Side-chain substitutions in a minibinder against HypA

The starting design is an 89-residue minibinder that rests a helix, a strand and nearby loops against a largely helical surface of hydrogenase maturation factor HypA from Haliscomenobacter. All structures and binding effects here are computed, and none has been tested by experiment.

Target sequence: MSTYFCPTTLWNFFYKNQIYKAVHELSIVLSVVDAAAQVAHENQAERIDAIELEIGALSGVELDALEFAWSEGIKRSILAQAEKKFTLIPGKAECSDCGLSFPVTTLYDPCPICNSYFVQVTEGRELKIKSITLEAV

Starting binder sequence: MARRPDGLDLAAEIEEDERTRTLRVTFIFTDRDGNQATLVYTLSLRTGRYRLESYELAGGGRIASPAMRDRITYMADIFAELILKVARQ

Predicted structure:
């Protein structure tokens, strides 16, 4: 097989990129399902009523793609009936040279006061379960 | 919850055959020791159905167990269904 089908090369490029992103976000969803199932098992719970995730703005996760992947990935899981909440955590960094703490929207912003590129991201990379609400039976 | 499902890393490769309106999707699940399960699916864009064509193992360990085969196939089916949903929009 050749590297790609020539007449649809551009369409295949955008299409494959959309699909690969959906696969990435679905992998995150399935990891959450696994962790939630483990928590329910450890607490002898039969159902999960709600789940809250913290998602960093710098995590590389696109919220719309995650929402789409979530709807598919929870269908046959312990989370199928659960309410979900995604809480976005904004990016924050600290300058190593002057100590300033400041908001960031990219991983590569320099310090706004001293223009140092020795900047450490301190918040915004989160991808974790904040809470799970179990129903007593 | 920092790790991949079941401790496996997933890679996917997608090839389209416009003549038959199908996608050939290769999923590669890799454990921490580099053992792999490779699954090839055919997805029909015309019908919305999918089929597992092959399941190949490279290496051994837990990834080669029957229980892990069932779990990997379950995950791959979900990935195949998502891919079809996106591709048929």
């Amino acid at each position: 097989m050749s590297t790609y089908f020539c007449p649809t090369t551009l369409w295949n490029f955008f299409y494959k990129n959309q699909i690969y992103k959906a696969v990435h976000e679905l992998s995150i969803v399935l990891s959450v399902v696994d962790a939630a199932a483990q928590v329910a098992h450890e607490n002898q719970a039969e159902r999960i009523d709600a789940i809250e995730l913290e998602i960093g703005a710098l995590s590389g996760v696109e919220l719309d793609a995650l929402e789409f992947a979530w709807s598919e990935g929870i269908k046959r899981s312990i989370l199928a009936q659960a309410e979900k909440k995604f809480t976005l955590i904004p990016g924050k960094a600290e300058c190593s040279d002057c100590g300033l703490s400041f908001p960031v929207t990219t991983l590569y912003d320099p310090c706004p006061i001293c223009n140092s590129y020795f900047v450490q991201v301190t918040e915004g990379r989160e991808l974790k379960i904040k809470s799970i609400t179990l129903e007593a039976v | 919850m920092a790790r991949r499902p079941d401790g496996l890393d997933l890679a996917a490769e997608i090839e389209e055959d416009e003549r038959t309106r199908t996608l050939r999707v290769t999923f590669i699940f890799t454990d921490r020791d580099g053992n792999q399960a490779t699954l090839v699916y055919t997805l029909s864009l015309r019908t919305g159905r999918y089929r597992l064509e092959s399941y190949e193992l490279a290496g051994g360990g837990r990834i080669a167990s029957p229980a892990m085969r069932d779990r990997i196939t379950y995950m791959a089916d979900i990935f195949a269904e998502l891919i079809l949903k996106v591709a048929r929009q």

On the binder's helix, Met75, Ile78, Phe79, Leu82, Ile83 and Val86 cover a hydrophobic strip that includes target Ile19, Val23, Leu26, Leu30 and Phe68. Alongside it, binder Arg71, Glu81 and Lys85 form salt bridges with target Asp34, Arg76 and Glu72, respectively. Each round makes substitutions in the parent sequence, the best binder so far.

What does E18L + K85L do? The variant is predicted to bind far more weakly. In the parent sequence, loop residue Glu18 touches target Thr8, while Lys85 lies against target Phe68 and pairs with Glu72. Leucine cannot form that salt bridge, but the variant cannot be placed reliably on the target, so its contacts are unknown.

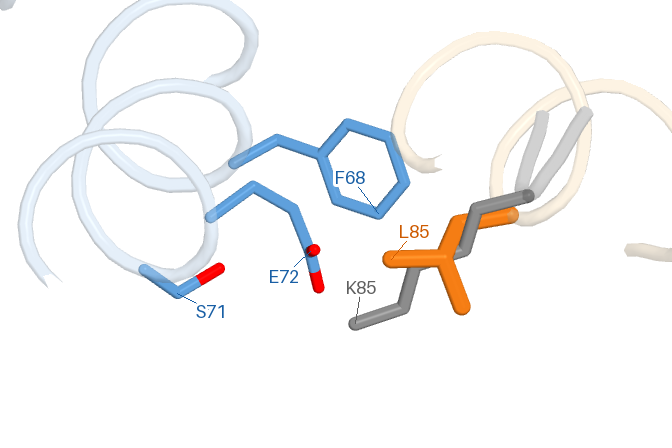
K85L beside target Phe68, Ser71 and Glu72, with the old side chain gray, the new one orange and target residues blue. Dashes in these pictures mark polar contacts in a single prediction; the text counts only contacts that most of the models share.

How does the helix take M75Y + L82V? The pair is predicted to improve binding and is carried forward. Met75 lies against target Leu30, whereas Tyr75 hydrogen-bonds to target Asp34. The smaller Val82 keeps leucine's contacts with target Leu26 and Glu72 but gives up Ala22 and Phe68. The new hydrogen bond or reduced crowding could be responsible.

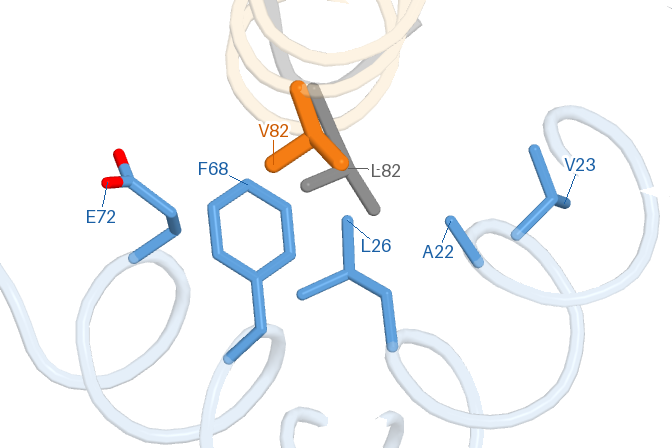
L82V among target Ala22, Leu26, Phe68 and Glu72.

What about F79W + K85M, in the same helix? This is expected to be a much weaker binder. Phe79 fits among target Val23, Leu26, Ser27 and Leu30, where tryptophan may be too bulky, and methionine cannot replace Lys85's charge opposite target Glu72. With no dependable model of the complex, both explanations are tentative.

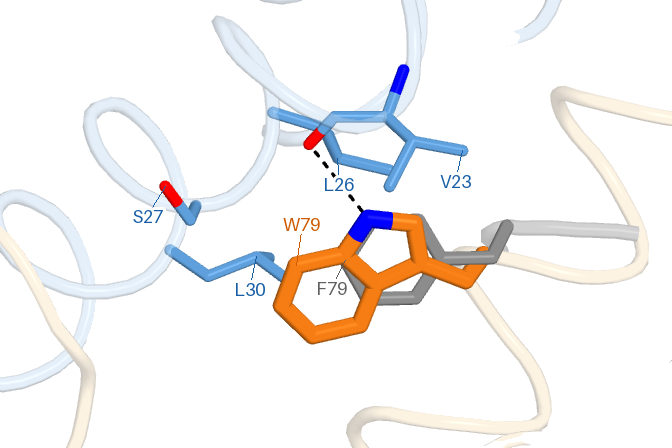
F79W with target Val23, Leu26, Ser27 and Leu30.

What happens near the chain ends with M1L + A87L? Binding is predicted to weaken. Like methionine, Leu1 touches target Val32, Leu127, Lys128 and Ile129. Leu87 still touches target Tyr15 but lacks alanine's backbone hydrogen bond to it. It also reaches target Ile19, which binder Val86 loses, suggesting crowding.

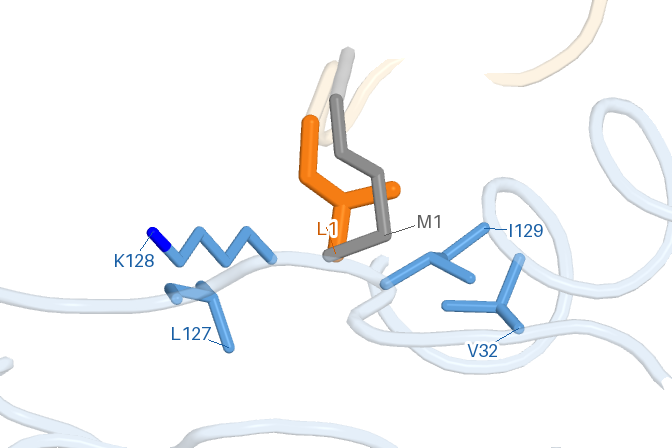
M1L near target Val32, Leu127, Lys128 and Ile129.

Does removing two negative charges with E13L + E81Q matter? It is predicted to impair binding. Strand residue Glu13 only grazes target Tyr20, and Leu13 makes no lasting contact. The likelier cause is in the helix, where neutral Gln81 loses Glu81's salt bridge to target Arg76.

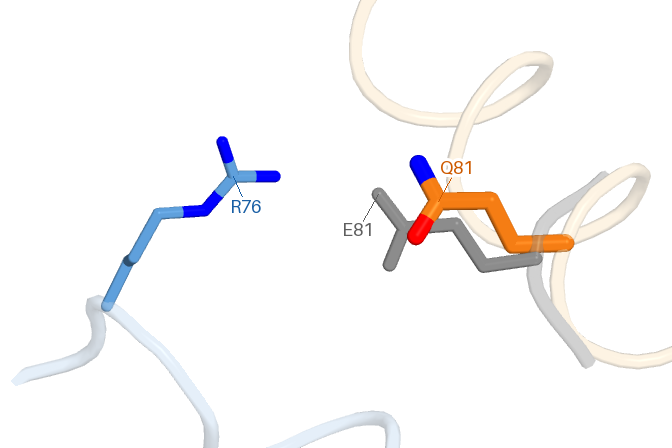
E81Q opposite target Arg76.

What comes of enlarging two alanines with A2L + A12I? The variant is predicted to bind more tightly and becomes the parent sequence. Neither alanine makes much contact. Leu2, in the opening loop, now reaches target Val32, Leu127 and Ile129, and Ile12, on the first strand, meets target Val23. This added hydrophobic contact may outweigh binder Ile14's lost hold on target Tyr20.

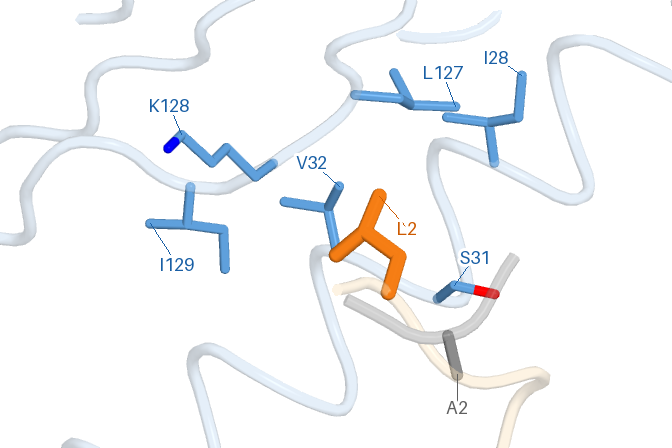
A2L near target Val32, Leu127 and Ile129.

How does I12L + K85D fare? It is predicted to impair binding severely. Leu12 keeps target Val23 and adds Tyr20, but Asp85 replaces a salt bridge with a negative charge close to target Glu72. Repulsion between the carboxylates is a plausible cause.

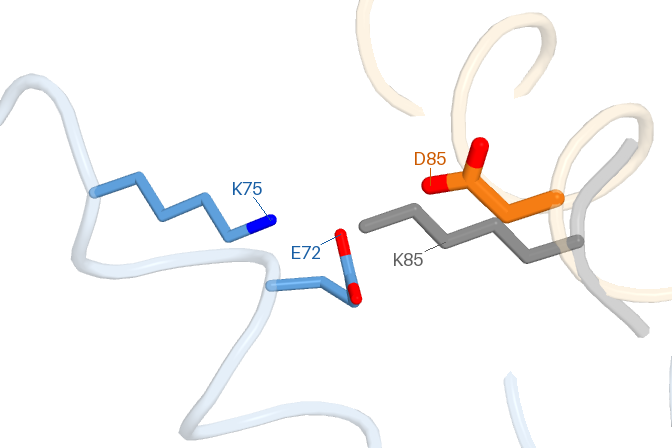
K85D beside target Glu72 and Lys75.

What is the effect of L23W + V86M? Much weaker binding is predicted. On the second strand, Trp23 keeps leucine's contact with target Tyr15 and adds Ile19. Met86 also touches target Ile19 but trades valine's contacts with Gln18 and Phe68 for Ala22. The whole binder shifts, perhaps to accommodate the larger side chains.

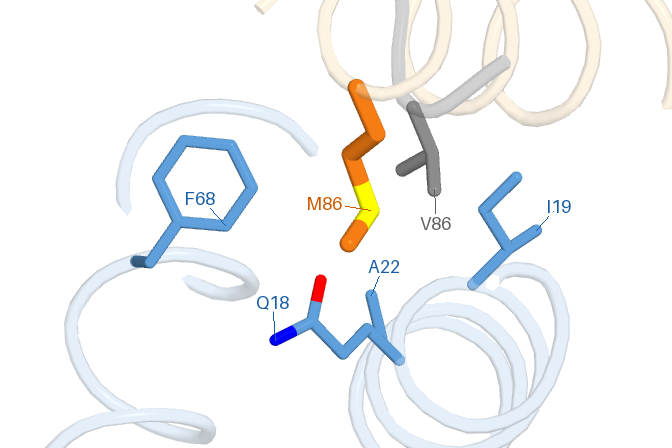
V86M among target Gln18, Ile19, Ala22 and Phe68.

Where does L2F + V82L lead? The result is expected to be a weaker binder. Phe2 adds target Ile28, Ser31 and Lys128 to leucine's partners, and Leu82 regains target Ala22 and Phe68. These gains do not explain the outcome, and they show that more contact need not mean a better fit.

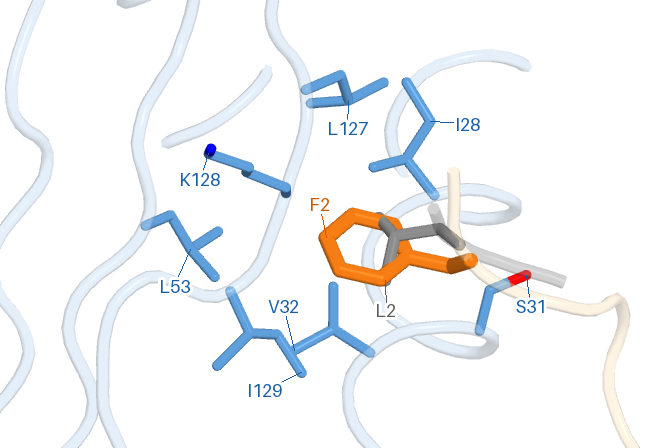
L2F with target Ile28, Ser31, Val32, Leu127, Lys128 and Ile129.

What follows from P5H + F79Y? This is expected to be a stronger binder, and both substitutions are kept. In the loop, Pro5 touches target Leu30 and Ser31, whereas His5 touches target Ser27 and Leu30. Tyr79 retains all of phenylalanine's partners. Binder Arg3 settles against target Val23 and Ser27, binder Leu2 leaves target Val32 and Ile129, and binder Tyr75 renews its hydrogen bond to target Asp34. The benefit may come from this rearrangement.

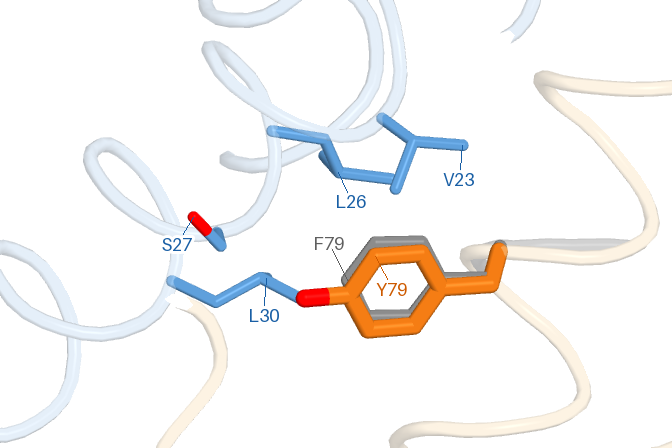
F79Y against target Val23, Leu26, Ser27 and Leu30.

What if two helix tyrosines are replaced, as in Y74L + Y79F? The variant is predicted to bind more weakly. Leu74 rests on target Arg76, which Tyr74 only brushes, and Phe79 has the same partners as Tyr79. Binder Arg3 loses target Val23, however, suggesting an indirect effect on the loop.

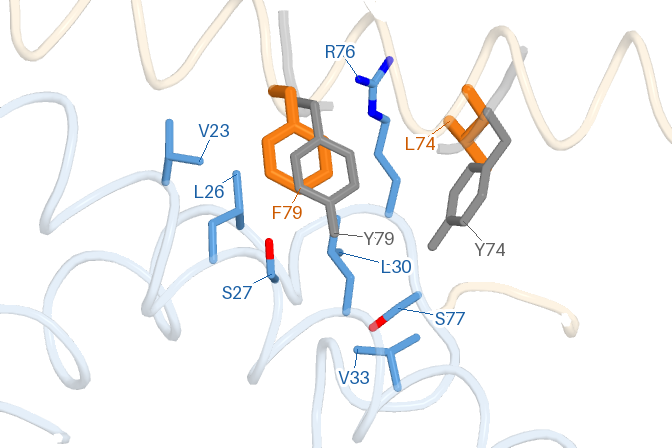
Y74L + Y79F with target Val23, Leu26, Leu30, Val33 and Arg76.

How does E13L + V86Y compare? It is predicted to impair binding. Position 13 remains peripheral, with leucine just grazing target Tyr20. Tyr86 keeps valine's contacts with target Gln18, Ile19 and Phe68 and adds Ala22. The contacts give no clear cause, though the site may prefer a small side chain.

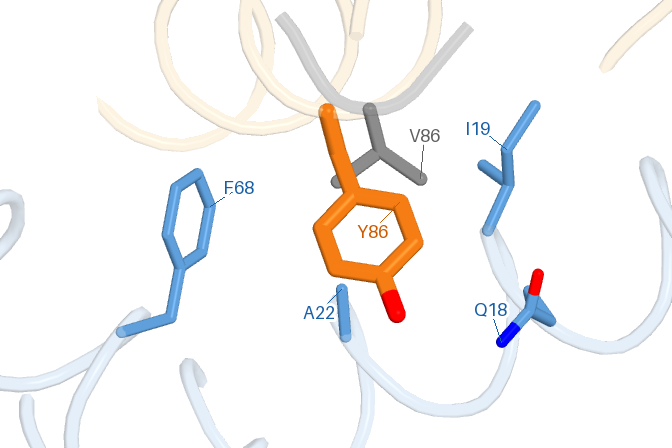
V86Y among target Gln18, Ile19, Ala22 and Phe68.

What does D77E + K85A do in the helix? A weaker binder is expected. The longer Glu77 forms a salt bridge with target Arg76, which Asp77 hardly reaches. Ala85, however, loses lysine's bridge to target Glu72 and most of its contact with Phe68, and the new pairing apparently does not compensate.

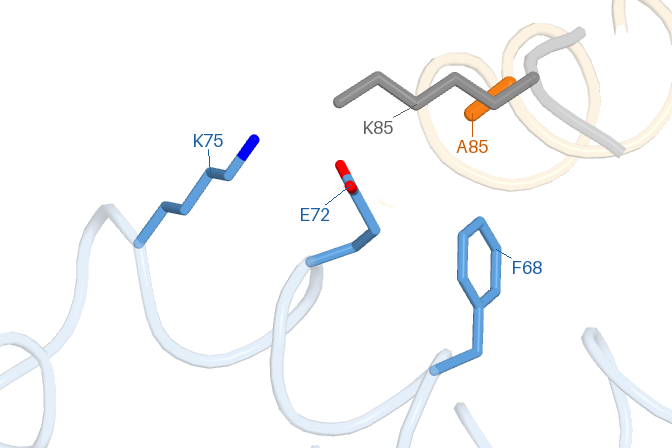
K85A beside target Phe68, Glu72 and Lys75.

And I12E + Y79I? This variant is predicted to bind far more weakly. Glu12 puts a charge where isoleucine meets hydrophobic target Val23, probably at a cost in lost hydration. Ile79 keeps target Val23 and Leu26 but lacks the ring's reach to Ser27 and Leu30. Either could contribute.

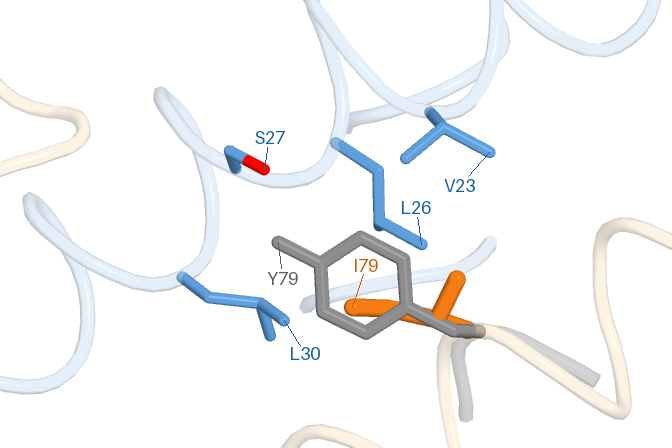
Y79I with target Val23, Leu26, Ser27 and Leu30.

What results from D77A + K85Q? The pair is predicted to impair binding. Like aspartate, Ala77 scarcely meets target Arg76. Gln85 is polar but uncharged and only skims target Phe68 and Glu72, again pointing to the loss of lysine's salt bridge and packing.

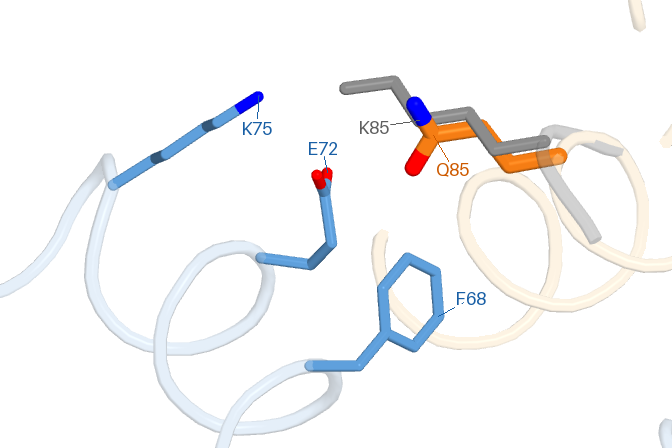
K85Q near target Phe68, Glu72 and Lys75.

How does the binder respond to R4K + L23I? Predicted binding is about the same, and the parent sequence stays. Loop position 4 only brushes target Ser31 with either side chain. Ile23 loses much of leucine's contact with target Tyr15, apparently at little cost.

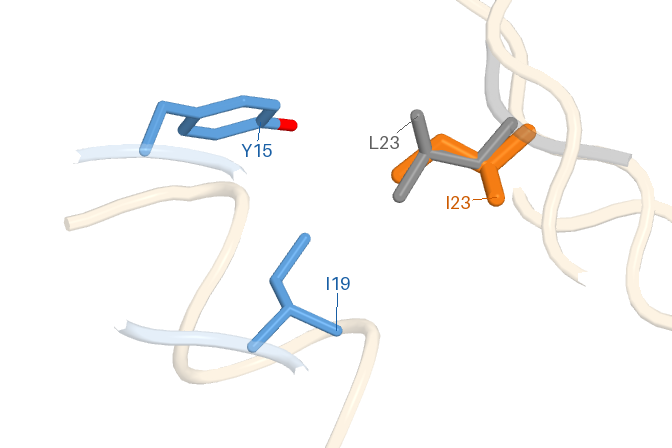
L23I beside target Tyr15 and Ile19.

What about exchanging acids for amides with E13Q + E18N? Little change in binding is expected, and neither is kept. Position 13 stays clear of the target. Asn18 lacks Glu18's hydrogen bond to target Thr8, a loss perhaps offset by a backbone hydrogen bond between binder Ala87 and target Tyr15.

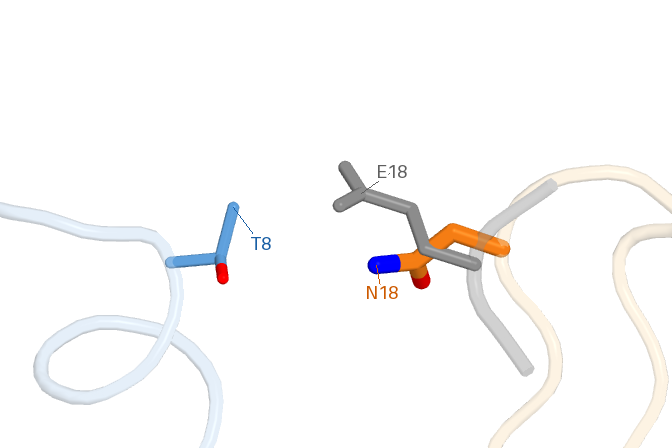
E18N next to target Thr8.

What difference does H5R + I78V make? The variant is predicted to bind more weakly. Val78 keeps isoleucine's contacts with target Leu26 and Leu30. Arg5 leaves histidine's place on target Ser27 and Leu30, and binder Arg3 loses target Val23 and Ser27. The looser loop may outweigh a new hydrogen bond from binder Tyr79 to target Ser27.

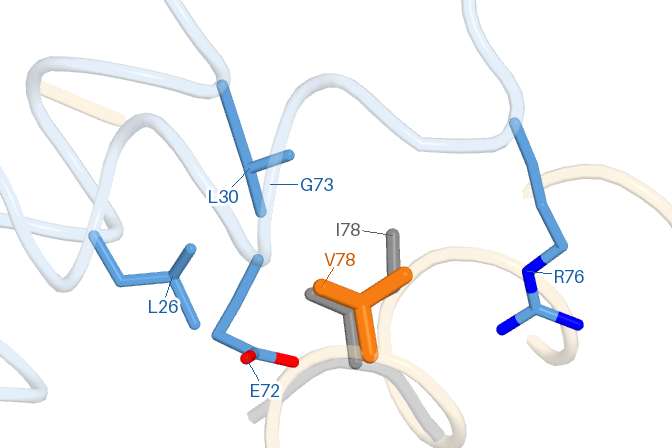
I78V near target Leu26, Leu30 and Arg76.

How does E18R + Y79F turn out? It is expected to be a weaker binder. Arg18 hydrogen-bonds to target Asn12 in place of Thr8, and Phe79 retains tyrosine's contacts. As in the earlier round with Y79F, binder Arg3 loses target Val23, so the tyrosine hydroxyl may help position the loop.

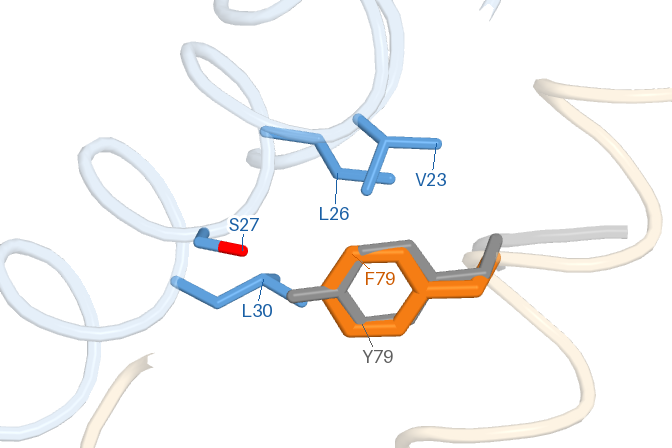
Y79F against target Val23, Leu26, Ser27 and Leu30.

The best design overall carries A2L + P5H + A12I + M75Y + F79Y + L82V. It is predicted to bind far more tightly than the starting design, and its interface is modeled with confidence.

Its sequence: MLRRHDGLDLAIEIEEDERTRTLRVTFIFTDRDGNQATLVYTLSLRTGRYRLESYELAGGGRIASPAMRDRITYYADIYAEVILKVARQ

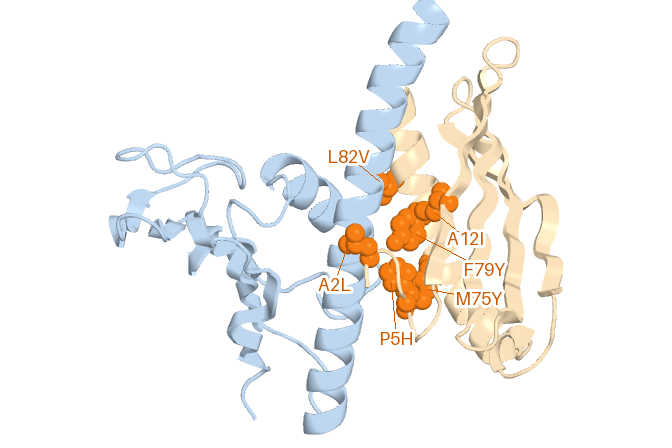
The final complex, with the target pale blue, the binder pale orange and side chains that differ from the start as orange spheres.

Because the substitutions come in pairs, preferences at single positions are inferences. The predictions favor a binder helix that covers the target's hydrophobic strip with Ile78, Tyr79, Ile83 and compact valines at 82 and 86, supported by hydrophobic Ile12 on the strand. In the opening loop, they favor His5 against target Ser27 and Leu30, with binder Arg3 lying on target Val23.

Around the strip, the predictions favor complementary polar groups: binder Arg71 and Tyr75 facing target Asp34, binder Glu81 facing target Arg76, and above all binder Lys85 facing target Glu72, since every variant lacking that lysine is predicted to bind more weakly. Binder positions 4, 13, 18 and 23 appear to tolerate conservative changes. The predictions argue against a neutral or acidic residue at 85, an acid at 12, larger side chains at 82 and 86, and either tryptophan or isoleucine at 79.